# Nanobody variants against 5-carboxymethyl-2-hydroxymuconate Delta-isomerase

The target is 5-carboxymethyl-2-hydroxymuconate Delta-isomerase from Rhodobacterales.

Target sequence: MPHVLVEYSAPLEETHDIAGLFAHLFQAVKDTGVFPNPAAIKVRGVQSHHCVLGSEIQSLVHVTLRVMPGRDDETKASVTKAVLAALEEKLPDVGSLSVDIFDLEPATYAKRTI

Starting nanobody, numbered sequentially along the chain: AVQLQASGGGFVQPGGSLRLSCAASGFTYSIYFMGWFRQAPGKEREFVSYIDWKDDDTYYEDSVKGRFTISRDNSKNTVYLQMNSLRAEDTATYYCAALIRNDVTKTLKLYWGQGTQVTVSS

Nothing here has been tested in an assay: all structures and effects on binding are a model's predictions.

## 1. F33Y

What does F33Y, which adds a hydroxyl to a ring in the binder's CDR1, do?

Predicted binding is improved. Both rings rest against target P36, and aromatic faces generally pair well with proline. No new contact appears, so the gain is not explained. This candidate becomes the parent, the design on which the next replacement is made and against which it is judged.

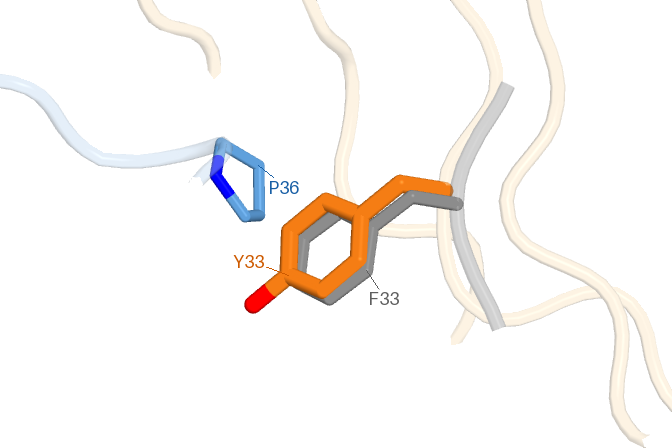
F33Y beside target P36, with the old side chain in gray, the new one in orange and the target in blue. These views use one predicted model apiece and draw its polar contacts as dashes; the description keeps to bonds found in a majority of the models.

## 2. L110N

How does the polar replacement L110N fare in CDR3?

It is strongly disfavored by the calculation. The parent's L110 lies against target G33, whereas the candidate cannot be placed reliably on the target. Glycine leaves backbone exposed for a nonpolar group to cover, a role that probably suits an amide poorly.

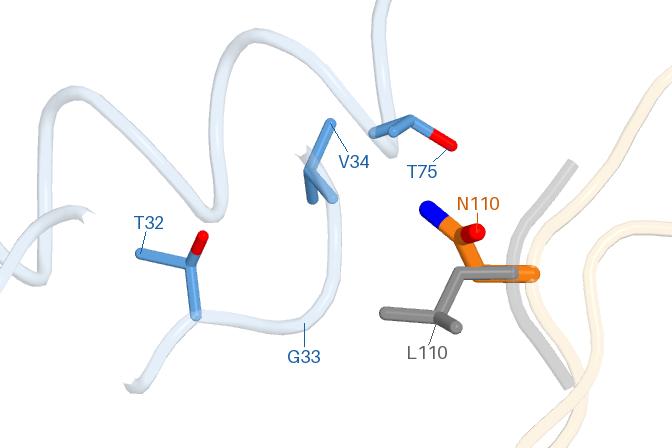
L110N overlaid on the parent's pose, near target T32, G33, V34 and T75.

## 3. Y33I

What happens when Y33I trades the CDR1 ring for a branched side chain?

Predicted affinity decreases sharply. Tyrosine covers target P36, but with isoleucine the model finds no convincing complex. Being hydrophobic is apparently not enough here, and the parent keeps Y33.

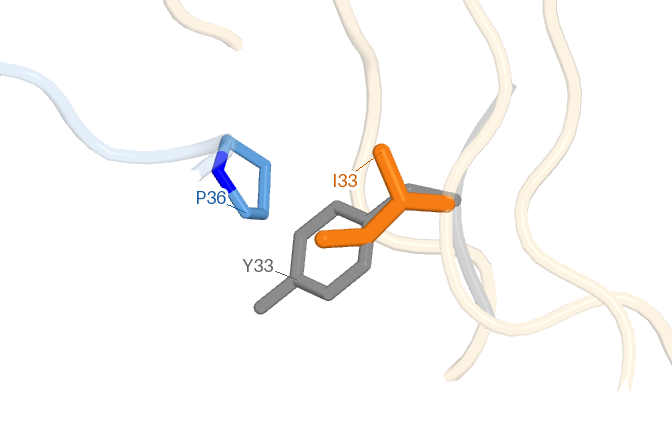
Y33I superimposed on the parent's pose, beside target P36.

## 4. L108W

What comes of L108W, which puts a large ring in CDR3?

This candidate is expected to be a much weaker binder. The parent's L108 forms a backbone-to-backbone hydrogen bond with target G70. Tryptophan has the same backbone groups, yet the binding geometry becomes uncertain, so its bulk may disturb how the loop sits.

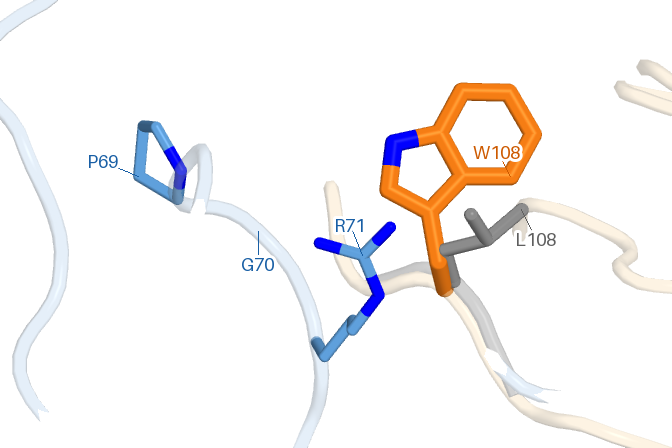
L108W with target P69, G70 and R71.

## 5. Y50F

How does Y50F, which removes a hydroxyl from CDR2, compare with the parent?

Predicted binding is greatly reduced. Binder Y50 contacts target G33 and P36 and hydrogen-bonds to the backbone of that glycine. Phenylalanine retains the ring but cannot form the bond, and no dependable pose emerges, suggesting that the hydroxyl is an anchor.

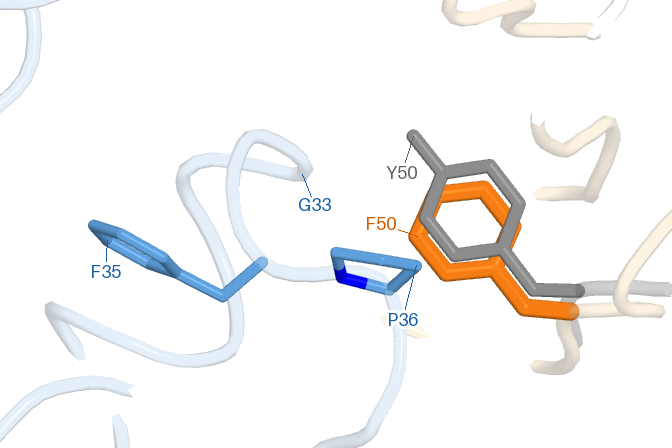
Y50F with target G33, F35 and P36.

## 6. L110I

What is the effect of L110I, a swap between isomers in CDR3?

Predicted affinity decreases. Isoleucine still touches target G33, and binder L99 gains a contact with target V34, so the contacts do not account for the loss. Branching closer to the backbone may fit this spot less well. L110 stays.

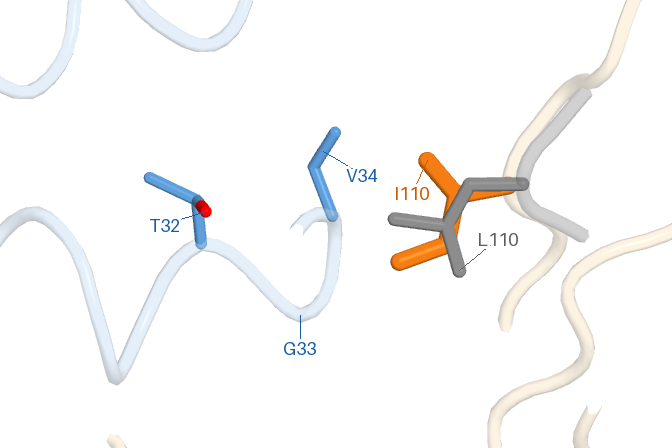
L110I near target T32, G33 and V34.

## 7. Y50K

What if Y50K brings a positive charge into CDR2?

The calculation strongly disfavors it. The model no longer settles on a binding mode. Lysine could in principle donate a hydrogen bond to target G33 as tyrosine does, but its flexible, charged chain is probably a poor substitute for a ring lying over that glycine and target P36.

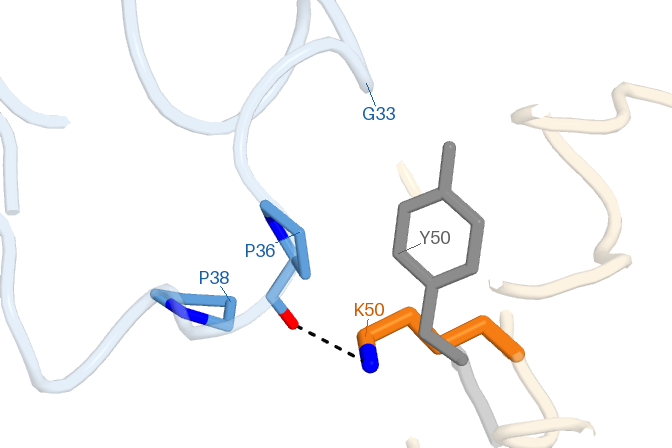
Y50K with target G33, P36 and P38.

## 8. L108S

How does the design respond to L108S, a small polar replacement in CDR3?

Predicted affinity falls steeply. The parent's backbone bond to target G70 cannot be confirmed, because the candidate's position is uncertain. With both serine and tryptophan disfavored, leucine's size and nonpolar character may help hold the loop in place.

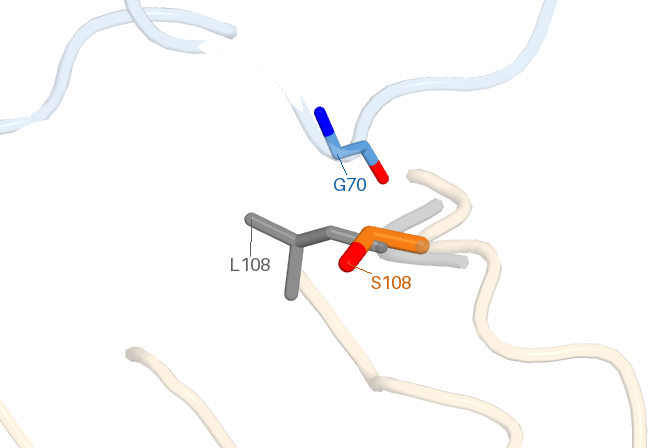
L108S laid onto the parent's pose, beside target G70.

## 9. Y33M

What does Y33M, with its flexible nonpolar chain, do in CDR1?

A much weaker binder is expected. Methionine keeps the contact with target P36, while binder L108 gains packing against target G70 and a backbone bond with target D72. These contacts leave the drop unexplained, though a flat ring may simply match the proline better.

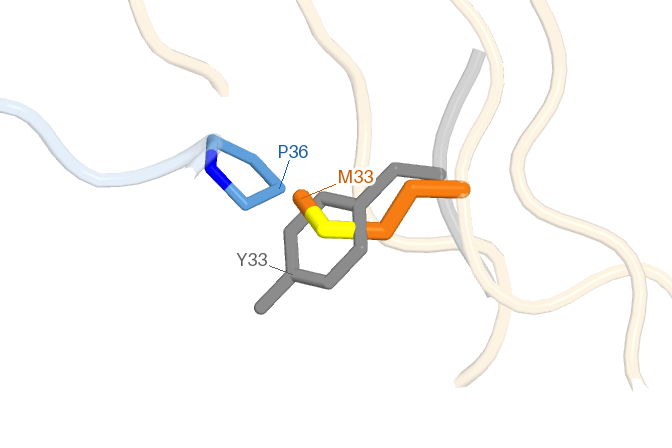
Y33M next to target P36.

## 10. L110A

What follows when L110A trims this CDR3 side chain to a methyl group?

Predicted binding is reduced by a wide margin, and no trustworthy complex is found. Alanine is nonpolar but probably too short to cover target G33 as leucine does.

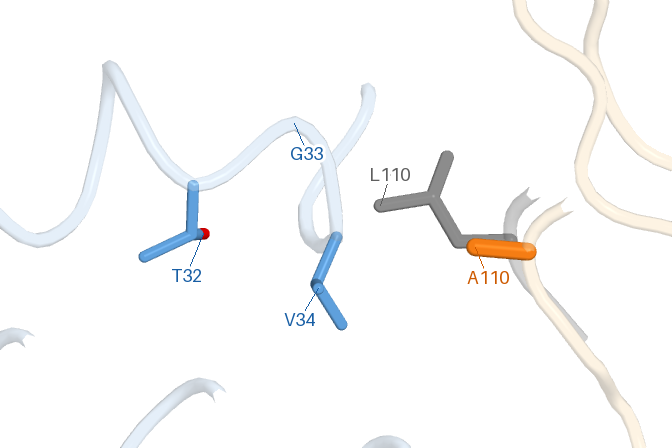
L110A with target T32, G33 and V34.

## 11. L110H

How does L110H, which puts a small ring at the same position, turn out?

It is heavily disfavored by the calculation. Leucine's contact with target G33 gives way to an ill-defined arrangement of the two proteins. Taken with asparagine, isoleucine and alanine, histidine suggests that this site prefers both the shape and the hydrophobicity of leucine.

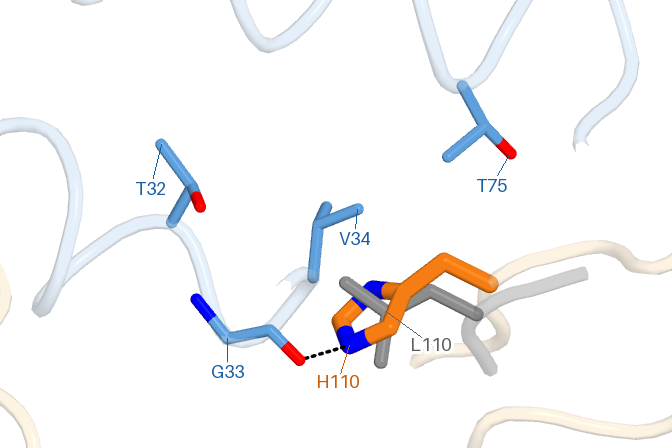
L110H among target T32, G33, V34 and T75.

## 12. L108Y

What is the result of L108Y in CDR3?

Predicted affinity decreases greatly. As with tryptophan, the model cannot position the candidate with any certainty. A bulky ring may keep the loop from presenting its backbone to target G70, and the parent retains L108.

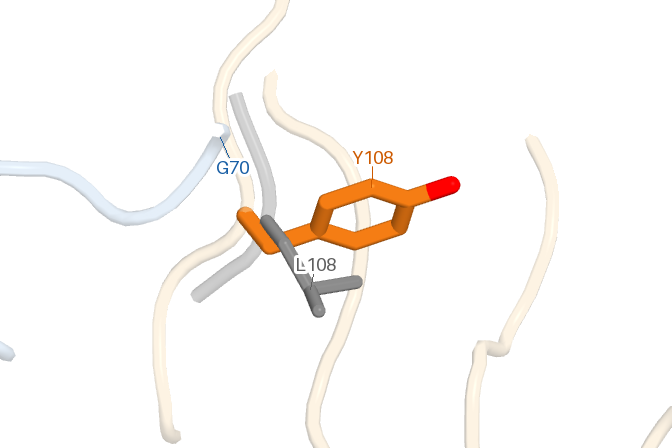
L108Y beside target G70.

## 13. Y33W

What happens when Y33W enlarges the CDR1 ring?

The candidate is expected to bind far more weakly. No reliable pose is found to compare with tyrosine's packing against target P36. Aromatic character alone seems insufficient, and the site may best accommodate a single six-membered ring.

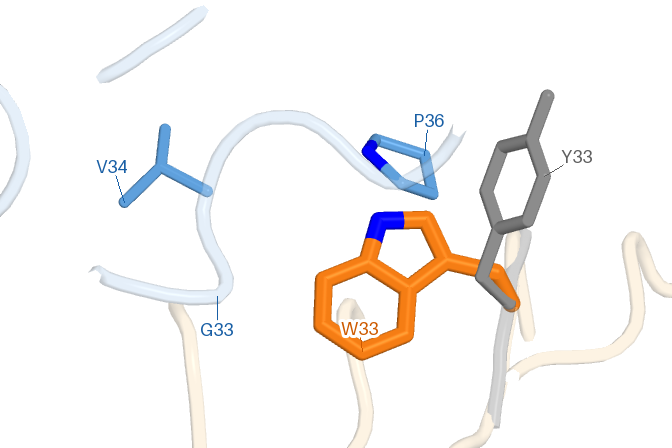
Y33W overlaid on the parent's pose, near target G33, V34 and P36.

## 14. T107L

How does T107L, which makes a CDR3 side chain longer and nonpolar, affect the design?

Predicted affinity increases. Threonine touches target D72, and leucine reaches target G70 as well. Its neighbors also gain contacts: binder L108 forms a backbone-to-backbone bond with target D72, binder K109 leans on that same aspartate, and the backbone of binder L110 hydrogen-bonds to target T75. Leucine may seat this whole stretch of CDR3 more closely. The candidate, carrying F33Y and T107L, becomes the parent.

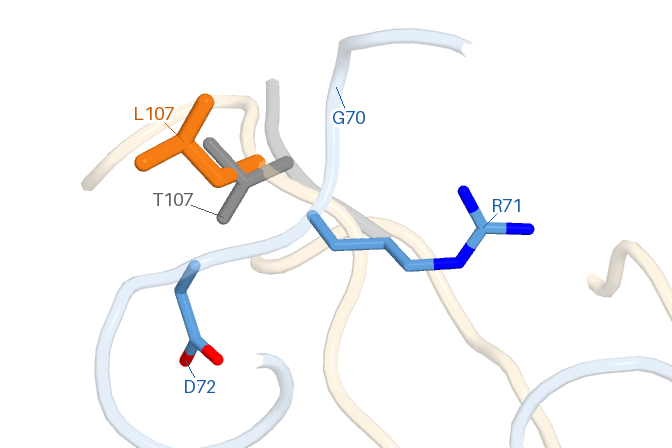
T107L with target G70, R71 and D72.

## 15. Y50K

What does Y50K do in CDR2 now that the parent carries L107?

Predicted binding is again greatly reduced. The tyrosine that meets target G33 and P36 is gone, and the complex is poorly defined. The added CDR3 contacts apparently cannot compensate, so Y50 stays.

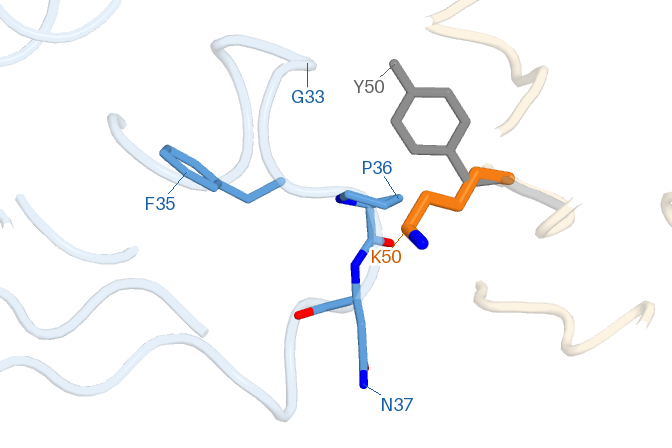
Y50K superimposed on the parent's pose, near target G33, F35, P36 and N37.

## 16. Y59Q

How does Y59Q, exchanging a CDR2 ring for an amide, fare?

It is disfavored by the calculation. In the parent, Y59 spans target P36, N37 and P38, while glutamine keeps the latter two and loses P36. A broad ring probably covers this proline-rich stretch better than a narrow polar chain. Y59 is retained.

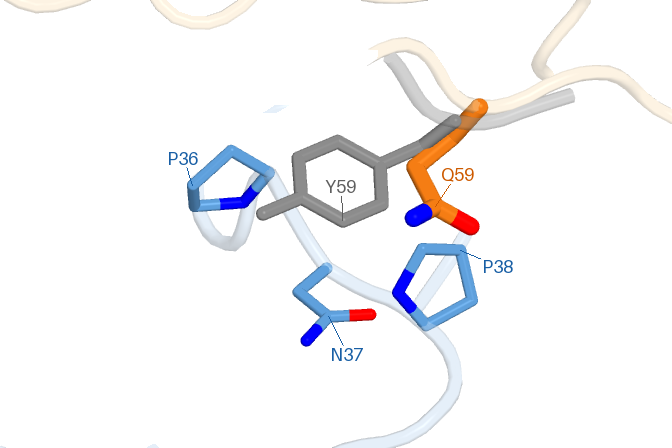
Y59Q alongside target P36, N37 and P38.

## 17. L108H

What comes of L108H in CDR3?

Predicted affinity decreases. Histidine preserves leucine's backbone bonds with target G70 and D72 and its contact with target R71. It even adds packing against G70 and a hydrogen bond to that residue's backbone, so the contacts do not explain the loss. Partly burying a polar ring may cost more than the new bond returns. The parent is kept.

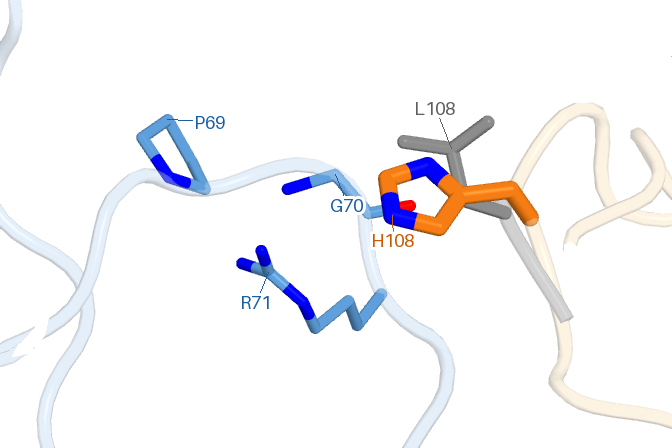
L108H with target P69, G70 and R71.

## The resulting design and the target's preferences

The best design overall is candidate 14, with F33Y and T107L, and it is expected to be a much stronger binder than the starting nanobody.

Final sequence: AVQLQASGGGFVQPGGSLRLSCAASGFTYSIYYMGWFRQAPGKEREFVSYIDWKDDDTYYEDSVKGRFTISRDNSKNTVYLQMNSLRAEDTATYYCAALIRNDVTKLLKLYWGQGTQVTVSS

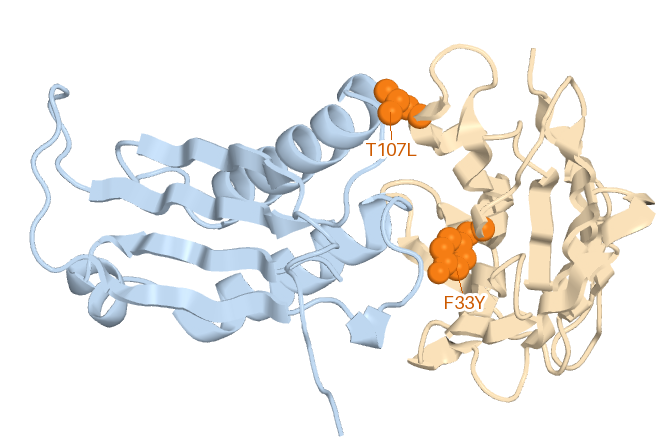
The final complex, with the target pale blue, the binder pale orange and the side chains changed by F33Y and T107L as orange spheres.

The predictions favor a binder that engages two stretches of the target. Over target G33 to P38, they favor tyrosines at binder positions 33, 50 and 59, with rings against the prolines and the Y50 hydroxyl bonded to the backbone of target G33. Leucine is preferred at binder position 110, against that same glycine.

Along target G70 to D72, they favor leucine at binder position 107 for packing, and at 108, where the backbones pair. The modelled interface also includes binder F37 against target D31 and G33, binder F47 against target K30 and P38, and salt bridges from binder E61 and K109 to target K30 and E74, respectively. None of these is varied, so their importance is untested.

The calculation disfavors removing the hydroxyl or adding a positive charge at binder position 50, aliphatic or oversized side chains at 33, glutamine at 59, and every alternative to leucine tried at 108 and 110. Extra contacts alone are a poor guide, since several candidates gain them while losing predicted affinity.